The site on this PilZ domain-containing protein posed a mixed chemical problem: aromatic and aliphatic side chains lay among charged groups and loop backbone, so a binder had to cover nonpolar surface while accommodating its polar neighbours.

The target sequence was: MPIEQRWSERKPIEMDVALYYPPVGTIMGRTRDISLEGMFVRTHGAELPVEAELQVSFVSEGQTRTHEHRMPAYVVHGSDEGVGLMLRHVDYSDFYALRYMITAA

The starting binder, a 117-residue nanobody, was: EVQLVESGGGLVQPGRSLTLSCAASGFSVSSWKMGWYRQAPGKQRELVAAIYYDETKYADSVKGRFTISRDNAKNSIYLQMNSLRPEDTALYYCAAARGLGSPMAYWGQGTQVTVSS

Modelled complex:
């Protein structure tokens, strides 16, 4: 195995997310765990094929308004419970929100 | 087209310093995962250092001696290697991926670093 490994631990952070997957539409789910690289999302039986490209979205609270963080991701594995996602390119503001959430948990 | 071009390798004595450079084209280094890998003869390629936004990561064997940095204006990354040891001898590669969770997908040709008396 290459020496490169996870940049952060997976944290058991449960939050609501939306998965935007054009062949199906919007799939609501709840994370089981999150890291800087990806997350596992419980989808209650919705199946997404491995390597499916989608957008994953969560909302964070700002000082004056809530803020939606929508990030490109792809499916790395799936099961009856849900799907494992790896994040694609993430804008800095969305990356900062993830890092803040993970370090505060 | 993504291209990565390493430079700065050479022959240096133990305890000395060397700076590697990697010039990138076809994308912005400011928002991609970038890293330095090395491969010594007969060994597997290993991560040396990586950078993504404000986060950096180092192999245990180089912590405190090597520093990765980024210059967005020159679209380049660097590896400052201090206190070099013979075991740092390797072909050093620059690598890039579009996101933190993606495996490195783009590689340079490498620059040789040889640490020897």
């Amino acid at each position: 195995m290459p020496i490169e490994q996870r940049w952060s631990e997976r944290k058991p952070i449960e939050m609501d997310v939306a998965l935007y997957y054009p062949p199906v539409g919007t799939i609501m789910g709840r994370t089981r765990d999150i890291s800087l690289e990806g997350m596992f999302v419980r989808t209650h039986g919705a199946e997404l094929p491995v390597e499916a490209e989608l957008q994953v979205s969560f909302v964070s609270e700002g000082q004056t308004r809530t803020h939606e963080h929508r990030m490109p991701a792809y499916v790395v594995h799936g099961s009856d419970e849900g799907v494992g996602l790896m994040l694609r390119h993430v804008d800095y503001s969305d990356f900062y929100a993830l890092r803040y959430m993970i370090t505060a948990a | 087209e993504v291209q990565l071009v390493e430079s700065g390798g050479g022959l240096v004595q133990p305890g000395r310093s060397l700076t590697l450079s990697c010039a990138a084209s076809g994308f912005s280094v400011s928002s991609w995962k970038m890293g330095w890998y090395r491969q010594a003869p007969g060994k597997q390629r290993e991560l040396v250092a990586a950078i993504y936004y404000d986060e950096t990561k180092y192999a245990d064997s180089v912590k405190g001696r090597f520093t990765i940095s980024r210059d967005n204006a020159k679209n380049s990354i660097y590896l400052q290697m201090n206190s070099l040891r013979p075991e740092d001898t390797a072909l050093y590669y620059c690598a890039a991926a579009r996101g933190l969770g993606s495996p490195m997908a783009y590689w340079g040709q490498g620059t040789q670093v040889t640490v020897s008396s």

All structures and effects were obtained by computation, and none was measured experimentally. Residues were numbered sequentially along each chain, without an antibody numbering scheme. Each step mutated the best design so far, termed the parent sequence.

The first step combined Y to M at position 53 (CDR2) with G to A at position 101 (CDR3). Y53 had hydrogen-bonded to the backbone of target V90 and Y92 and packed against both, plus D91 and F95; G101 had grazed target E37, Y74, M86 and L87. Predicted binding after these mutations was weaker. No reliable complex was obtained, and their contributions could not be separated.

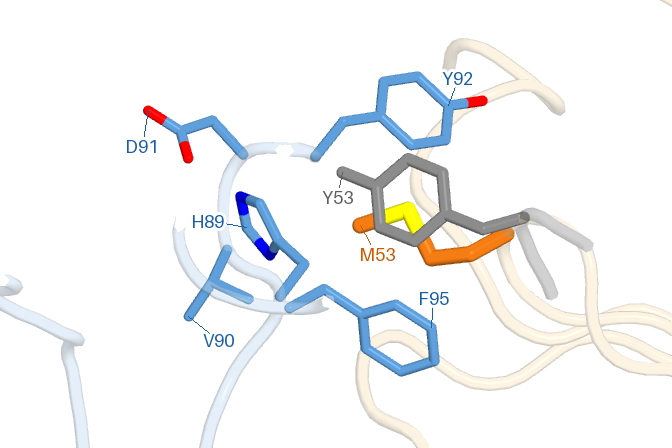
Y to M at position 53, with the old side chain in gray, the new in orange, and target V90, Y92 and F95 in blue. Dashes in these pictures mark polar contacts in a single prediction; only those that persist from model to model count as bonds in the text.

Step 2 changed the same backbone-binding tyrosine alone, Y to R at position 53. The variant's predicted affinity came out far behind the parent's. Its placement was uncertain, but a flexible cation was probably a poor substitute for an aromatic ring.

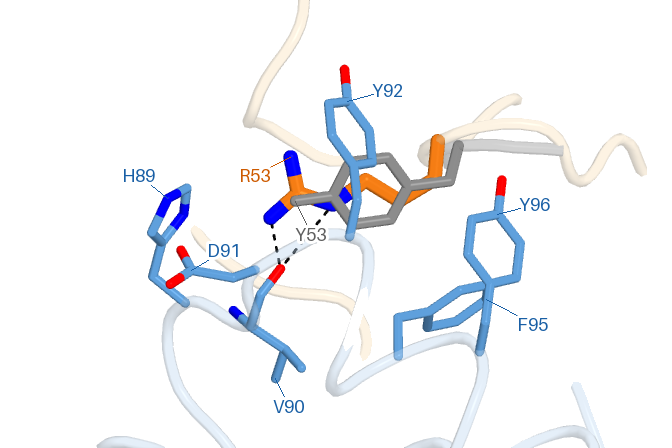
Y to R at position 53, near target V90, Y92 and F95.

Step 3 introduced E to L at position 55 (CDR2), where glutamate had contacted target W7 and F95 and formed a salt bridge with R99. With leucine, the binder was predicted to hold the target more tightly, and the mutation was kept. L55 lost R99 but retained both aromatic contacts, while binder D54 reached target Y96. A nonpolar neighbour for the two rings apparently outweighed the ion pair.

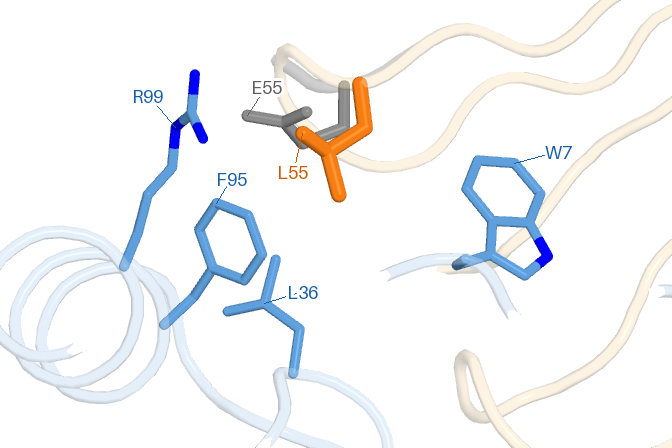
E to L at position 55, near target W7, F95 and R99.

Step 4 made R to E at position 98 (CDR3), where arginine had only brushed target H89. The computed effect on binding was an improvement, and the mutation was carried forward. E98 packed against H89; an acid plausibly suited this histidine and the adjacent target R88 better than another cation.

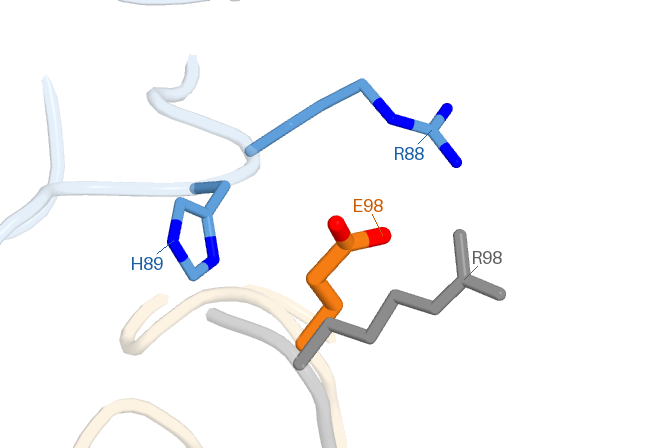
R to E at position 98, near target R88 and H89.

Step 5 tested L to H at position 100 (CDR3), whose leucine had rested against target W7, L36 and E37. Modelled binding was much weaker. No dependable structure emerged, although a polar ring may have been ill suited to this largely hydrophobic patch.

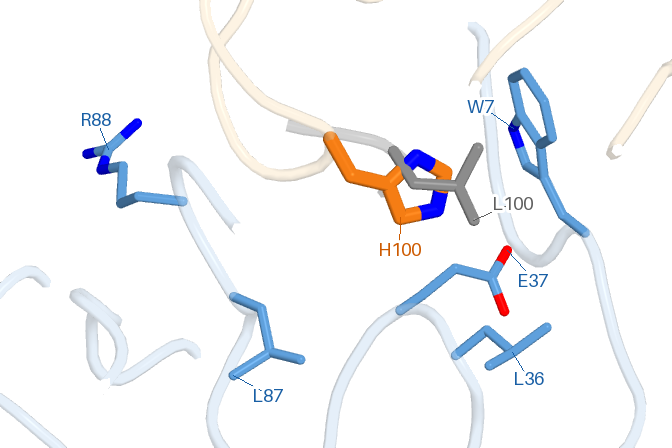
L to H at position 100, near target W7, L36 and E37.

Step 6 paired S to N at position 31 (CDR1) with G to S at position 99 (CDR3). S31 had lightly touched target H89 and V90, and G99 had shared a backbone hydrogen bond with target R88. Predicted affinity came out ahead, and both mutations entered the parent sequence. N31 remained peripheral, whereas S99 packed against R88 and bonded to its backbone, and binder E98 gained a hydrogen bond to H89. CDR3 may have become better seated, though neither mutation was tested alone.

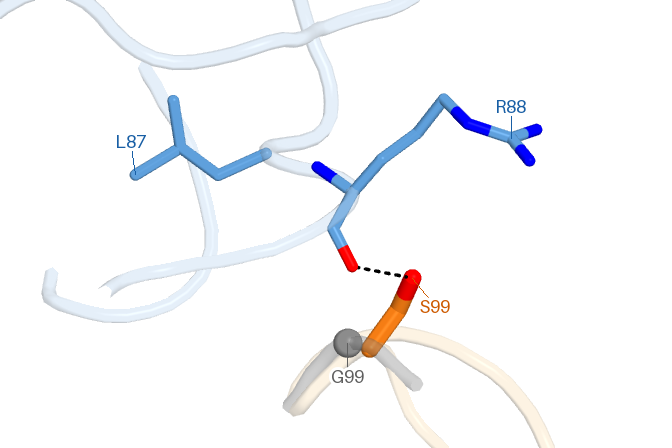
G to S at position 99, near target L87 and R88.

Step 7 introduced K to D at position 33 (CDR1). The lysine had formed a salt bridge with target E4 and lain against W7. With aspartate, the binder was expected to bind far more loosely. The complex could not be modelled reliably; repulsion from E4 was a likely cause.

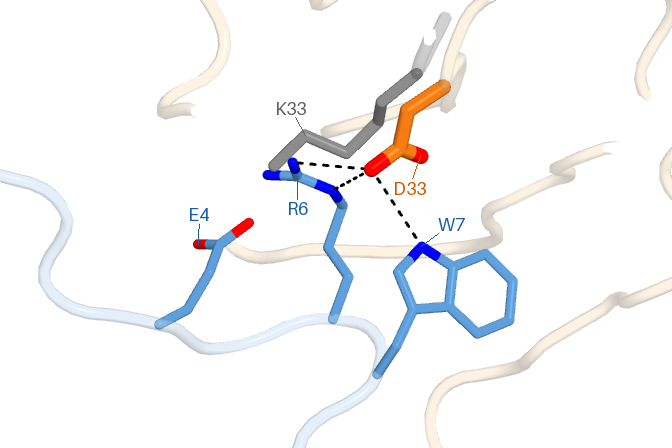
K to D at position 33, near target E4, R6 and W7.

Step 8 made A to M at position 50 (CDR2), another contact with target W7. The predicted effect was a reduction in binding. M50 still touched W7, but binder K33 lost its packing against target E4 and W7, suggesting that the longer side chain crowded it.

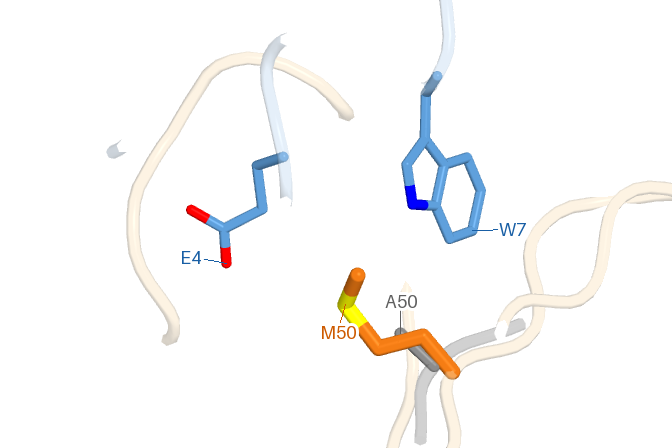
A to M at position 50, near target E4 and W7.

Step 9 tested S to Y at position 99, where serine had bonded to the backbone of target R88. Computed binding was weaker. Y99 packed against target R88 and H89, but the backbone bond disappeared, as did the hydrogen bonds from binder E98 and S102 to target H89 and Y74, respectively. The ring probably displaced the loop.

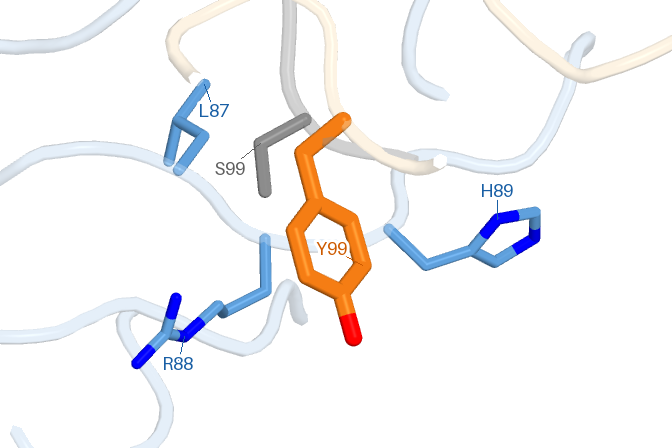
S to Y at position 99, near target L87, R88 and H89.

Step 10 introduced S to D at position 102 (CDR3), the hydrogen-bond partner of target Y74. Predicted affinity fell behind that of the parent sequence. D102 kept the bond and added packing, but binder S99 lost its backbone bond to target R88 and framework Y37 left target P2, so the cost seemed indirect.

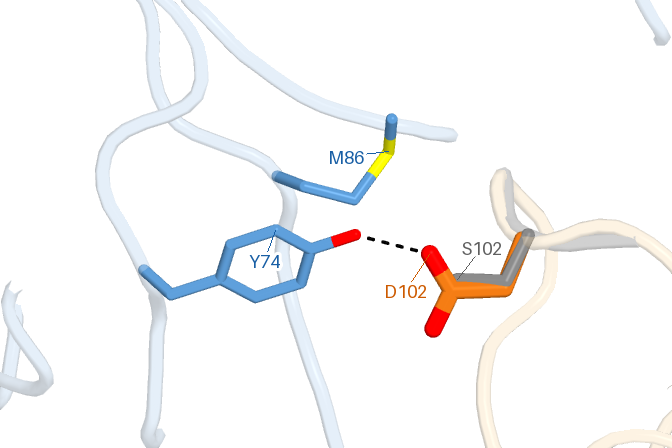
S to D at position 102, near target Y74 and M86.

Step 11 made Y to V at position 53, where tyrosine had bonded to the backbone of target V90 and Y92 and packed against Y92 and F95. With valine, the binder was predicted to hold on far more loosely. V53 contacted target Y92, F95 and Y96 but made neither hydrogen bond, and binder S99 lost target R88. Nonpolar contact alone appeared insufficient here, despite new polar contacts elsewhere.

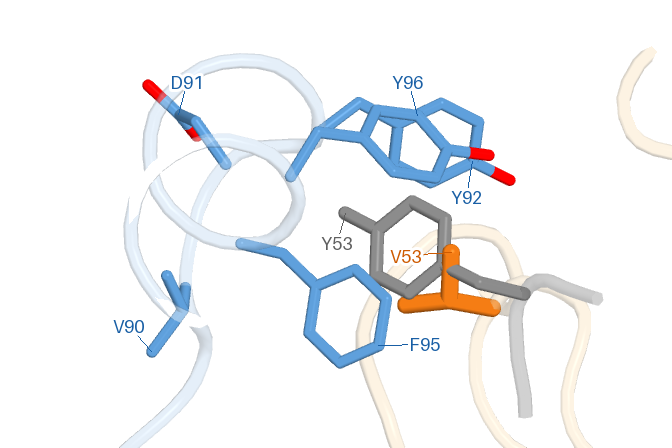
Y to V at position 53, near target V90, Y92, F95 and Y96.

Step 12 changed the serine against target R88, S to E at position 99. The modelled effect on binding was a reduction. E99 formed a salt bridge with R88 but lost the backbone bond, and binder S102 released target Y74. Charge pairing apparently did not repay these losses.

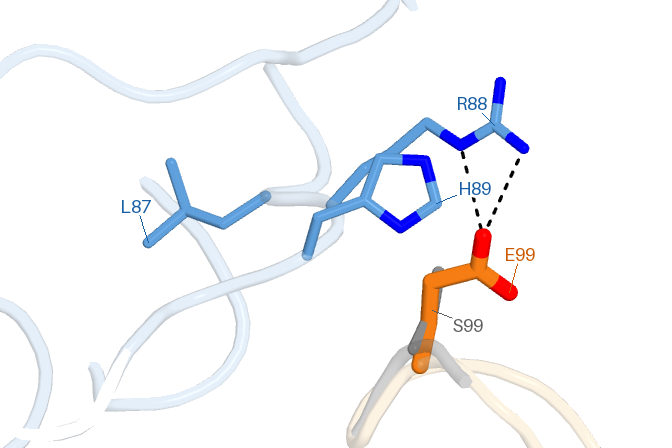
S to E at position 99, near target L87, R88 and H89.

Step 13 combined L to V at position 55, against target W7 and F95, with S to N at position 99, against target R88. Predicted binding was much weaker. V55 kept both aromatic contacts and added target R99. N99 bonded to the backbone of target H89 instead of R88, and binder S102 again lost target Y74. A shifted CDR3 was plausible, but either mutation could have been responsible.

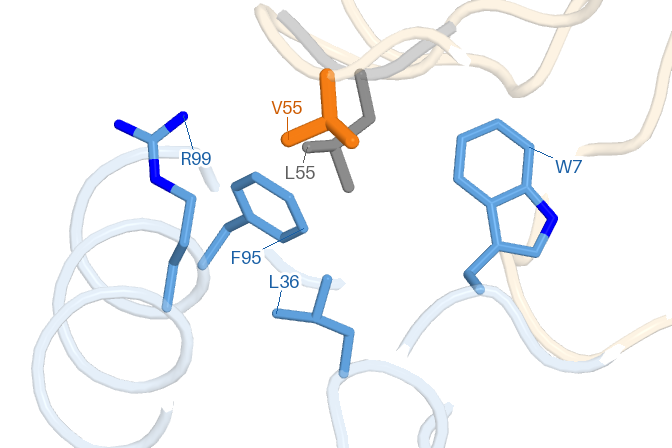
L to V at position 55, near target W7, F95 and R99.

Step 14 tested Y to N at position 53, the partner of the target backbone at V90 and Y92. Computed affinity came out far behind the parent's. N53 retained the V90 bond and contact with target Y92 and F95, but not the Y92 bond, and binder S99 lost target R88. A small amide presumably could not match the reach and surface of tyrosine.

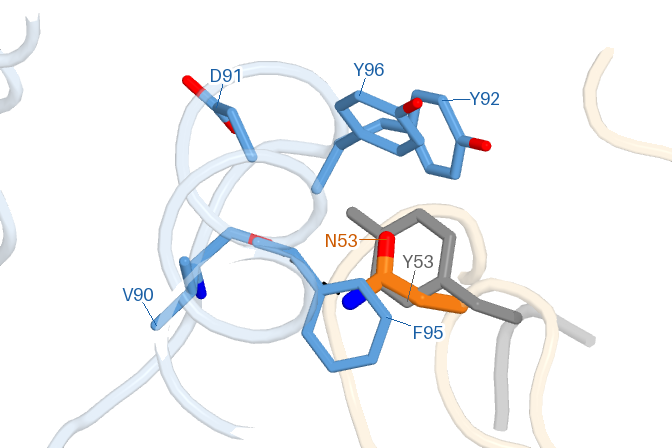
Y to N at position 53, near target V90, Y92 and F95.

Step 15 made E to R at position 98, where glutamate had packed against and hydrogen-bonded to target H89. With arginine restored, the binder was expected to bind more loosely. R98 scarcely reached H89, and binder S99 and S102 lost their hydrogen bonds, supporting the preference for an acid inferred at step 4.

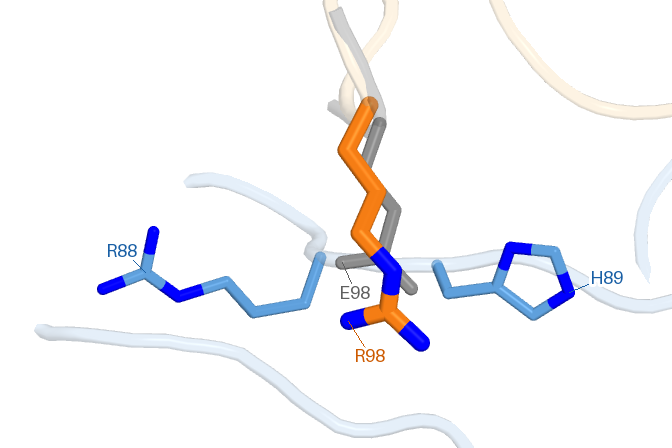
E to R at position 98, near target R88 and H89.

Step 16 introduced K to Y at position 33, where lysine had engaged target E4 and W7. The predicted effect was a large reduction in binding. Y33 packed against and hydrogen-bonded to W7, but the salt bridge vanished and binder E98 lost target H89. Together with step 7, this suggested a need for positive charge opposite E4.

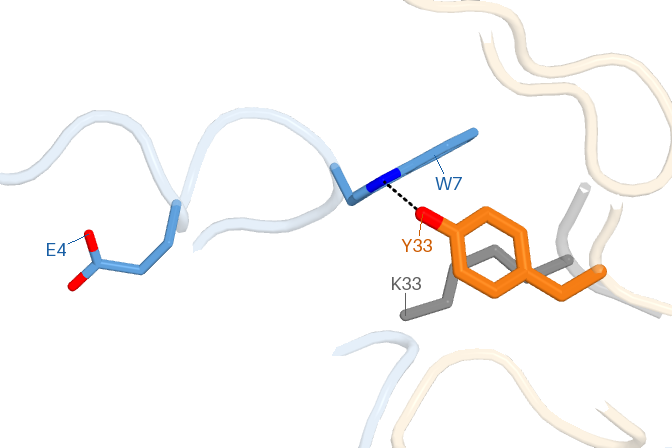
K to Y at position 33, near target E4 and W7.

Step 17 paired E to G at position 98, the partner of target H89, with L to Y at position 100, which had contacted target W7, L36 and E37. Modelled binding was much weaker, and no trustworthy arrangement was found. Removal of the acid, added bulk at position 100, or both may have contributed.

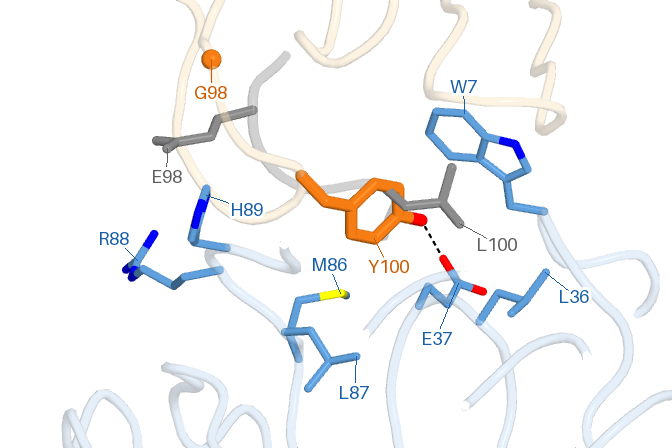
E to G at position 98 and L to Y at position 100, near target W7, L36, E37 and H89.

The best design was therefore that of step 6, predicted to bind far better than the start. It carried S to N at position 31, E to L at position 55, R to E at position 98 and G to S at position 99, and its interface was modelled with confidence.

Its sequence was: EVQLVESGGGLVQPGRSLTLSCAASGFSVSNWKMGWYRQAPGKQRELVAAIYYDLTKYADSVKGRFTISRDNAKNSIYLQMNSLRPEDTALYYCAAAESLGSPMAYWGQGTQVTVSS

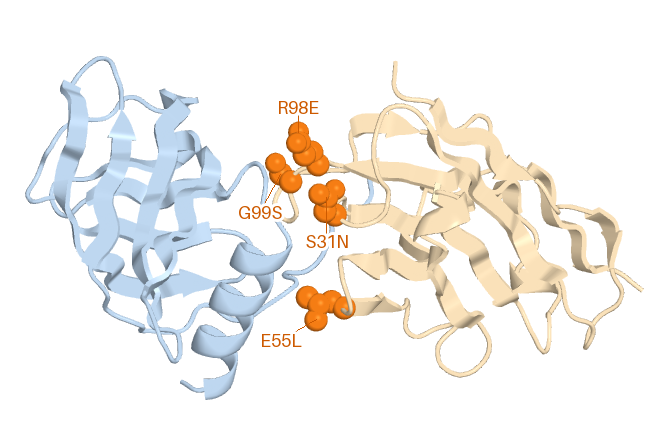
The whole final complex, with the target in pale blue, the binder in pale orange and side chains differing from the start as orange spheres.

Overall, the predictions favored a binder with tyrosine at position 53, joining aromatic packing to two backbone hydrogen bonds, and lysine at position 33, opposite target E4. Around target W7, they favored leucines at positions 55 and 100 and a small residue at position 50. In CDR3, they preferred glutamate at position 98 for target H89, and serines at positions 99 and 102 for the target's R88 backbone and Y74. They disfavored replacing binder Y53 or K33, a polar ring at position 100, larger side chains at positions 50 and 99, arginine at position 98, and an acid at position 55 or 102.